Engineer: The target is the ribonuclease P protein component from Eubacteriales.

Target sequence: MSKVLTLKKRKNFRQVYKYGFFVSNRLLVLYFLKNKENKKGHFGFVVSKKVGKAVVRNRLRRLLKEVCRLNEAIFPKDYNIVILARKGAAKESYHSLKMCLLKLSKNAQEKGGFNVN

Starting nanobody, numbered sequentially: QVQLVEYGGGSVQAGGYLRLSCVASGSIISDYSMGWYRQAPGKERELVASINRGGNTDYADSVKGRFTISRDNAKNTVYLQMNSLKPEDTAVYYCAALYLSDYFEEYWGQGTQVTVSS

Predicted starting complex, target first:
Amino acid sequence: MSKVLTLKKRKNFRQVYKYGFFVSNRLLVLYFLKNKENKKGHFGFVVSKKVGKAVVRNRLRRLLKEVCRLNEAIFPKDYNIVILARKGAAKESYHSLKMCLLKLSKNAQEKGGFNVN
Amino acid sequence: QVQLVEYGGGSVQAGGYLRLSCVASGSIISDYSMGWYRQAPGKERELVASINRGGNTDYADSVKGRFTISRDNAKNTVYLQMNSLKPEDTAVYYCAALYLSDYFEEYWGQGTQVTVSS
Repeated sequence: MSKVLTLKKRKNFRQVYKYGFFVSNRLLVLYFLKNKENKKGHFGFVVSKKVGKAVVRNRLRRLLKEVCRLNEAIFPKDYNIVILARKGAAKESYHSLKMCLLKLSKNAQEKGGFNVN
Repeated sequence: QVQLVEYGGGSVQAGGYLRLSCVASGSIISDYSMGWYRQAPGKERELVASINRGGNTDYADSVKGRFTISRDNAKNTVYLQMNSLKPEDTAVYYCAALYLSDYFEEYWGQGTQVTVSS
């Protein structure tokens, strides 16, 4: 429950982008693709180059990963999810990103016809 | 680098139709996920329609059944057919292109005004 499985191969990202649906706001874009046979989903974390230099982008990537690790229950278990951070996310706090992800997951539930706890 | 220019905006009466086009240059849009956004005065910019690289489309609930997004990769152009227009569709409409790989880039057009009068 306290670990996040991450997408490793470019082909898995391409599948999510090609076949998944997404929700977004000014901070983040989230793509969702259901895994076959109810396998536990993996997370991808991608940051816009417009966020800043590599140090800033790596900090934001790590922060988003930590938010997802500590709040896994707000996401569907059997989806691959790619979280893309836009320029607006660059200086956001843990709490702000958590609330953003919660709202976007709720929007995704409506669009994708799934529930979370 | 991608440059996007929107065309086809204008004024129309409620119940009418418009077709927006977004012509891209500087890159081939077949590599991009494309979308139309809109922003009404005093409101946040919202996604209206999107089409991914595989051709899958998605729509805001407020426009489902009335708007259709399509792409013509040979003409490097994305379209938004807007039917049964309502006054609440009045907004500046923006084309966006998202490059989605192990890094993330997004490009925006300058926007085109759509005005729907009752």

Analyst: All structures and outcomes here are computed, not measured, and each effect comes from comparing predicted interfaces.

Engineer: What does F104T do, in the binder's CDR3?

Analyst: Predicted affinity decreases sharply. Phe104 lies against the target's Val46, Val47, Ser48, Leu84, Ala85 and Arg86, and with threonine no reliable complex emerges. A small, polar side chain probably cannot cover this largely nonpolar patch as the ring does.

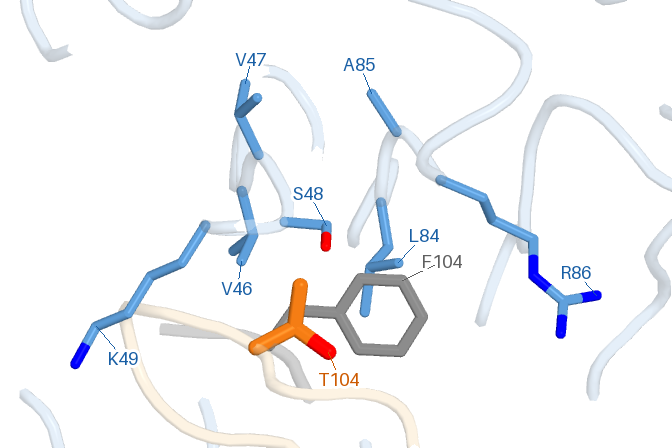
F104T near target Val46, Leu84 and Arg86, with the old side chain gray, the new one orange and target residues blue. Throughout, dashed lines are the polar contacts of just the one model drawn; the description keeps to bonds found in a majority of the models.

Engineer: How about N56D in CDR2 with S101Y in CDR3?

Analyst: That variant is a much poorer predicted binder. Asn56 only grazes the target's Tyr19, while Ser101 hydrogen-bonds through its backbone to the target's Tyr17. Tyrosine's bulk or the new charge could be responsible, but the variant has no dependable binding mode to inspect.

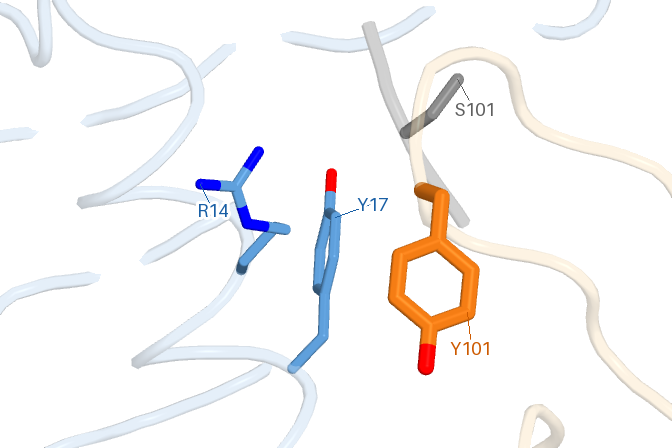
S101Y with target Arg14 and Tyr17.

Engineer: And S50G in CDR2 with L100N in CDR3?

Analyst: Predicted binding is reduced. Ser50 rests on the target's Phe22, which glycine hardly reaches, and the binder's framework Leu47 loses that ring too. Leu100 packs against the target's Tyr17 and Tyr31; asparagine keeps the former contact but trades the latter for a hydrogen bond. The binder's Thr57 also gains a backbone hydrogen bond to the target's Lys111. These polar gains apparently do not repay the lost packing.

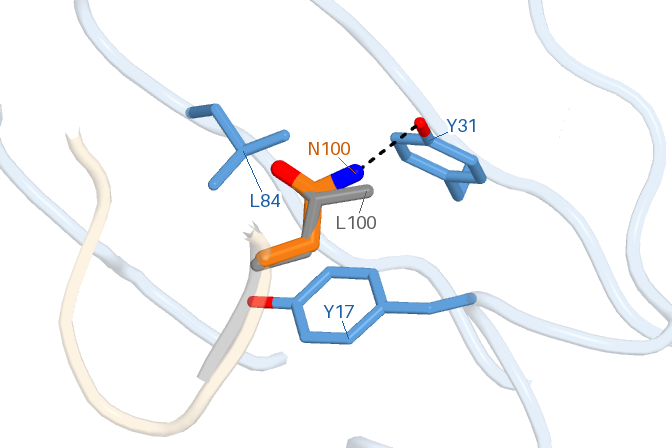
L100N with target Tyr17, Tyr31 and Leu84.

Engineer: What comes of D102G and F104I, both in CDR3?

Analyst: The pair underperforms badly in silico. Asp102's salt bridge to the target's Arg10 and Phe104's broad contact are both at stake, and the variant cannot be placed with confidence. Isoleucine is hydrophobic but may lack the ring's reach, though the cost cannot be divided between the substitutions.

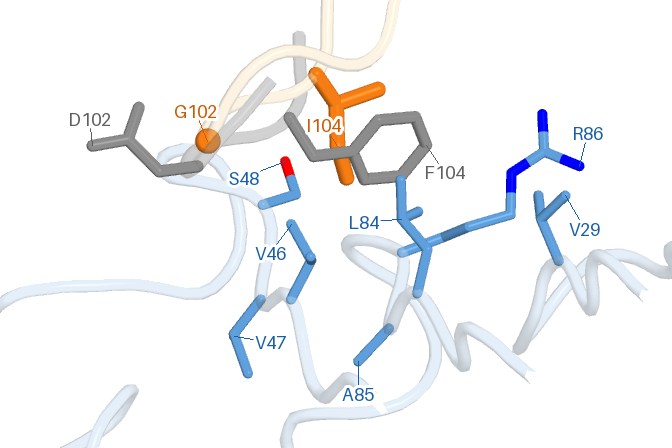
F104I and D102G, with target residues including Val46, Leu84 and Arg86.

Engineer: What about N52F, in CDR2?

Analyst: Predicted affinity falls steeply. Asn52 leans on the target's Lys18 and hydrogen-bonds to its backbone. Phenylalanine's side chain cannot make that bond and needs more room, which may be why no convincing complex forms.

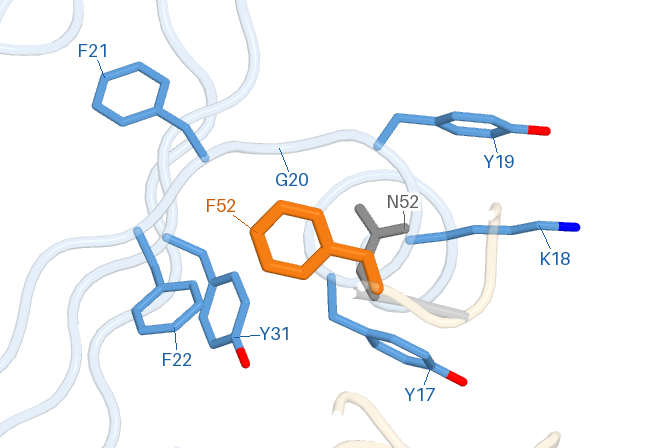
N52F beside the target stretch from Tyr17 to Phe22.

Engineer: And N52W at the same position?

Analyst: It too is a far poorer predicted binder, with no trustworthy placement. Tryptophan can donate a hydrogen bond, but from a large, rigid ring. Both results suggest that the site beside the target's Lys18 suits a compact polar group.

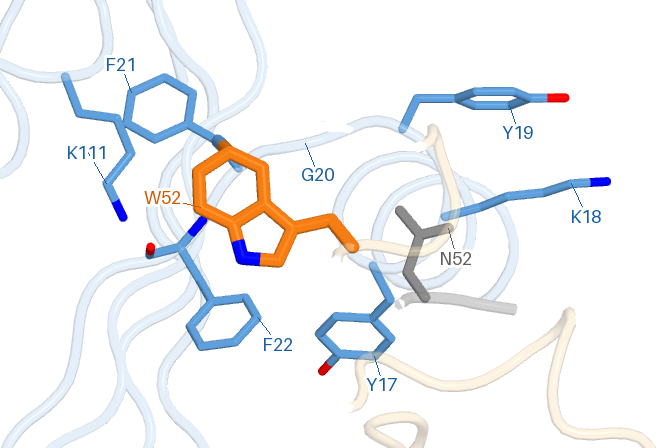
N52W with target residues including Lys18, Tyr19 and Gly20.

Engineer: How does R53V with G54A fare, also in CDR2?

Analyst: Predicted binding is improved, and this variant becomes the reference. Arg53 has no stable partner, and Gly54 just brushes the target's Lys18. Now Val53 packs against the target's Tyr17 and Lys18, Ala54 against Lys18 and Tyr19, and both form backbone-to-backbone hydrogen bonds with Lys18. Elsewhere, the binder's Asp31 gains a backbone hydrogen bond to Tyr17, and its Leu100 reaches the target's Phe13. Shedding a positive charge near a lysine and stiffening the loop could both help the fit, but neither substitution is seen alone.

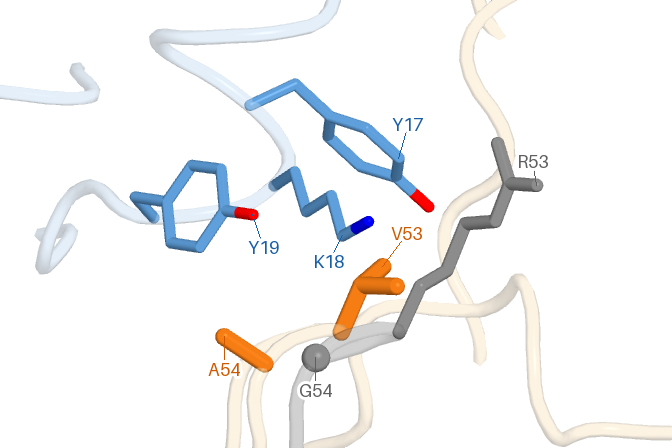
R53V and G54A with target Tyr17, Lys18 and Tyr19.

Engineer: From that reference, what do S33A in CDR1 and S101T in CDR3 do?

Analyst: Predicted affinity decreases. Ser33 packs on the target's Tyr17, makes a backbone hydrogen bond with it, and also hydrogen-bonds to the target's Tyr31. Alanine retains only the backbone bond, and the binder's Leu100 shifts from the target's Phe13 toward Leu84. Neither serine nor threonine at 101 has a lasting contact in this background, so the visible losses point toward position 33.

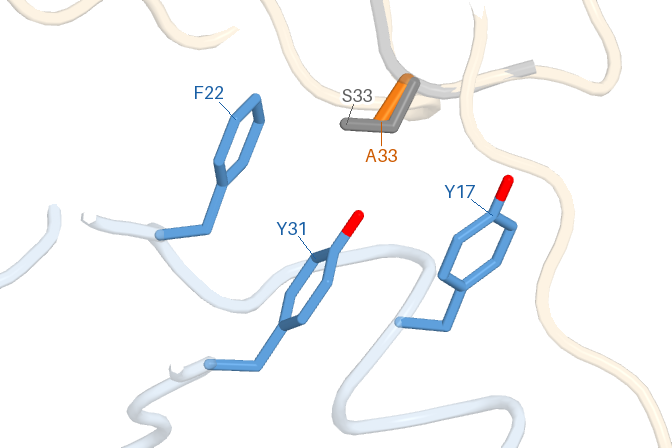
S33A with target Tyr17, Phe22 and Tyr31.

Engineer: Suppose S33P is paired with N56G in CDR2?

Analyst: Predicted binding is essentially unchanged, so the reference stays. Proline gives up serine's hydrogen bonds but packs against both Tyr17 and Tyr31 of the target, which may compensate. Gly56 skims the target's Phe21 where asparagine skims Tyr19, and the binder's Asp58 settles against Phe21. The salt bridge from the binder's Asp102 to Arg10 disappears, suggesting it is not indispensable.

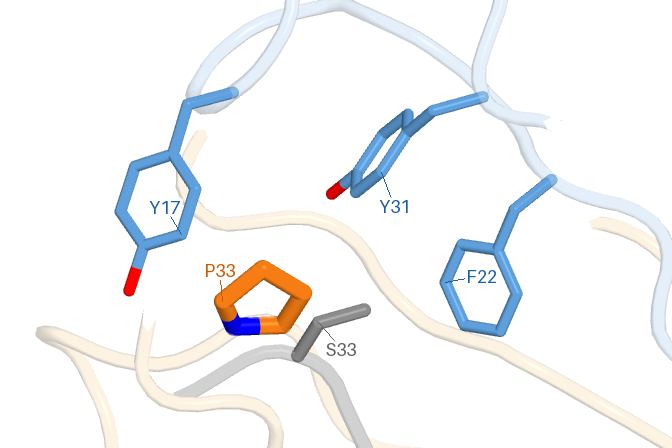
S33P with target Tyr17, Phe22 and Tyr31.

Engineer: What does L100I do in CDR3?

Analyst: It underperforms the reference in silico. Leu100 sits against the target's Phe13, Tyr17 and Val46. Isoleucine keeps Tyr17 and Val46 and adds Tyr31 and Leu84, which the binder's Leu98 also picks up, but it loses Phe13. Branching nearer the backbone may steer it away from that helix residue, so shape seems to matter as well as hydrophobicity.

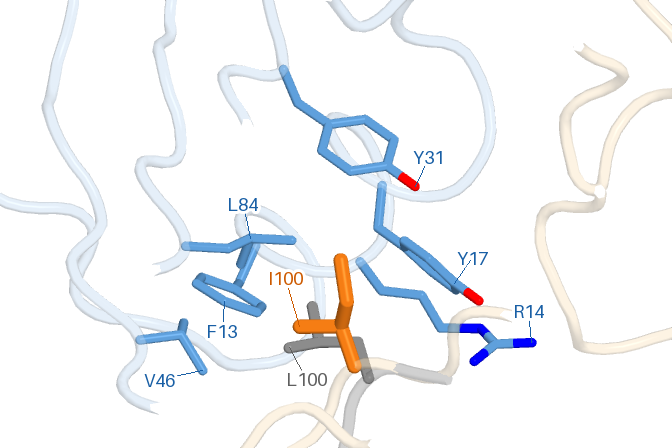
L100I with target residues including Phe13, Tyr17 and Val46.

Engineer: How about Y99R with F104Y, in the same loop?

Analyst: Predicted binding is greatly reduced. Tyr99 has only a glancing contact with the target's Tyr17, and arginine finds no stable partner. Tyr104 keeps the target's Ser48 and Leu84 but loses Val46, Val47, Ala85 and Arg86, and the binder's Glu106 no longer packs on Arg86. The hydroxyl may be awkward to bury there, although adding arginine against such a basic target could also hurt.

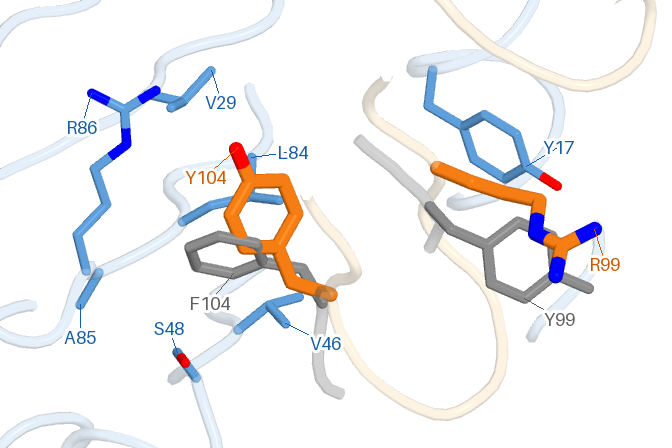
F104Y and Y99R, with target residues including Tyr17, Ser48 and Leu84.

Engineer: What happens with S33A by itself?

Analyst: Predicted affinity drops markedly. Serine's hydrogen bonds and packing vanish, leaving alanine in faint contact with the target's Phe22 and Tyr31. The binder's Asp31 loses its bond to Tyr17, and its Leu100 loses Phe13. Alanine offers neither serine's hydroxyl nor proline's ring, which plausibly loosens the whole area. The contacts do not make clear why the loss is milder alongside S101T.

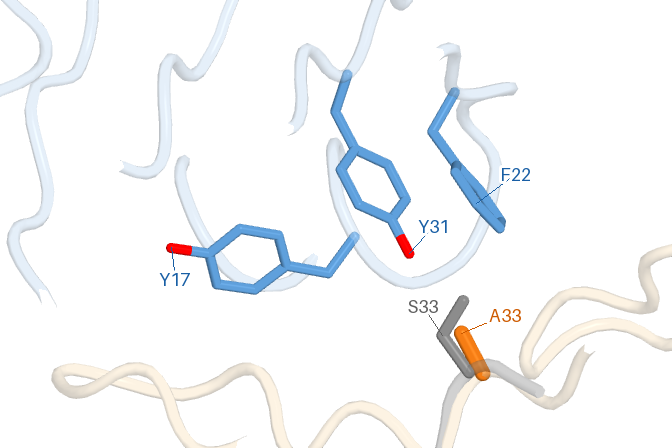
S33A alone, with target Tyr17, Phe22 and Tyr31.

Engineer: And N56G by itself?

Analyst: Predicted affinity holds about level, and the substitution is not kept. A light touch on the target's Tyr19 gives way to one on Phe21, where the binder's Asp58 again packs. The asparagine seems to contribute little, which also implies that S33P is roughly neutral in the earlier pair.

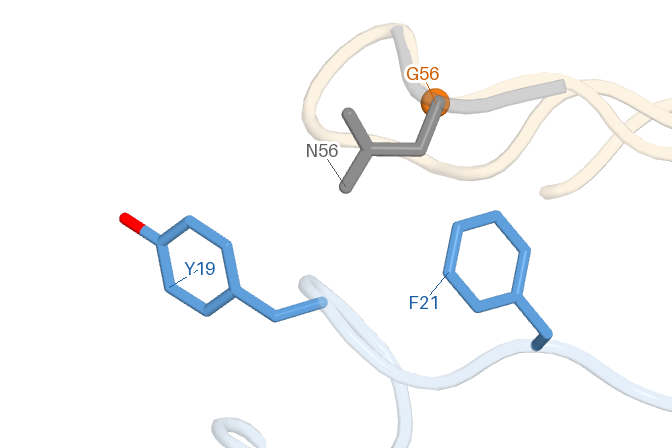
N56G with target Tyr19 and Phe21.

Engineer: What about S33F with E106W, in CDR1 and CDR3?

Analyst: This is a much poorer predicted binder, with no credible pose. Phenylalanine may crowd the space Ser33 occupies by the target's Tyr17 and Tyr31. Tryptophan cannot reproduce the salt bridge that Glu106 makes while lying against the target's Arg86. Either could account for the loss.

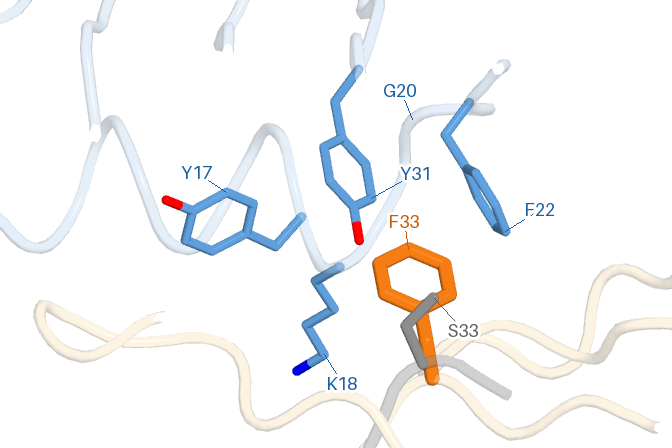
S33F with target residues including Tyr17, Phe22 and Tyr31.

Engineer: And S33K combined with F104T?

Analyst: The variant underperforms heavily in silico, and its position on the target is uncertain. It replaces the serine by the target's tyrosines with a long, charged chain and removes the ring from the Leu84 patch. F104T alone is already very damaging in the starting design, so this says little about lysine.

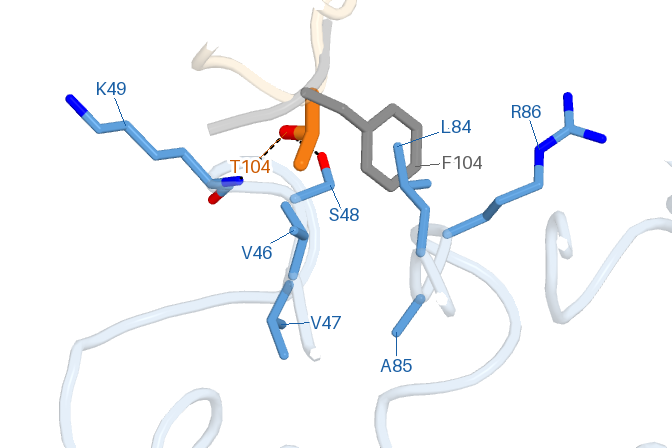
F104T with target residues including Val46, Leu84 and Arg86.

Engineer: What does L98F do, in CDR3?

Analyst: Predicted affinity increases, making this the reference. Leu98 packs on the target's Val29 and makes a backbone hydrogen bond to Tyr17. Phenylalanine keeps that bond and reaches the target's Phe22, while the binder's Phe104 takes over Val29 and releases Ala85. The binder's Asp61 also no longer sits close to the target's like-charged Glu110. Better aromatic packing and less repulsion may both contribute.

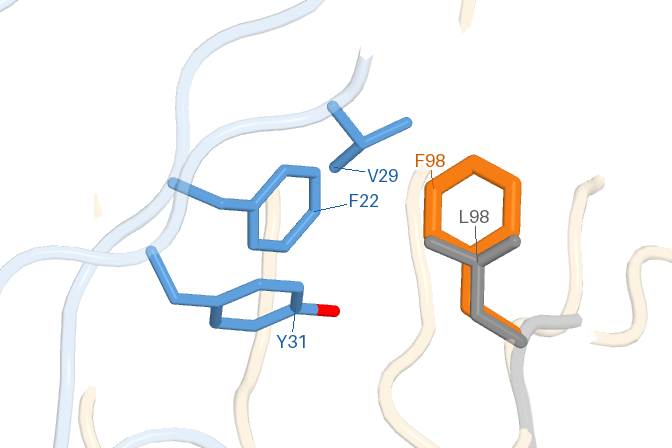
L98F with target Phe22, Val29 and Tyr31.

Engineer: Which design comes out best overall?

Analyst: The one carrying R53V, G54A and L98F. It is a far better predicted binder than the start, though confidence in its modelled interface is only moderate.

Its sequence: QVQLVEYGGGSVQAGGYLRLSCVASGSIISDYSMGWYRQAPGKERELVASINVAGNTDYADSVKGRFTISRDNAKNTVYLQMNSLKPEDTAVYYCAAFYLSDYFEEYWGQGTQVTVSS

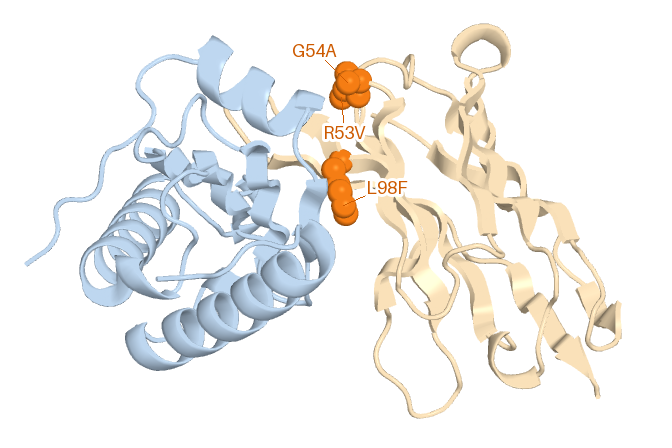
The whole final complex, with the target pale blue, the binder pale orange and side chains that differ from the start as orange spheres.

Engineer: So what does this target want from a binder?

Analyst: The predictions favor close packing on its exposed strands, together with hydrogen bonds to the helix end around Tyr17 and Lys18. In the binder's CDR3, that means phenylalanine at 104 over the Leu84 patch, phenylalanine at 98 against Phe22, and leucine at 100 reaching Phe13 and Tyr17.

In CDR2, they favor asparagine at 52 to bond with the target's backbone, followed by the small nonpolar pair Val53 and Ala54. Position 33 in CDR1 suits serine, or proline packed against the target's tyrosines, while 56 tolerates glycine. The binder's Asp58, Asp102 and Glu106 complement the target's Lys111, Arg10 and Arg86, although none is tested alone.

The predictions argue against aromatic bulk at 52, alanine at 33, isoleucine at 100 and threonine at 104. Other replacements at 104, large residues at 33, and trimming Ser50 while making 100 polar also look unfavorable, but that evidence comes only from paired substitutions.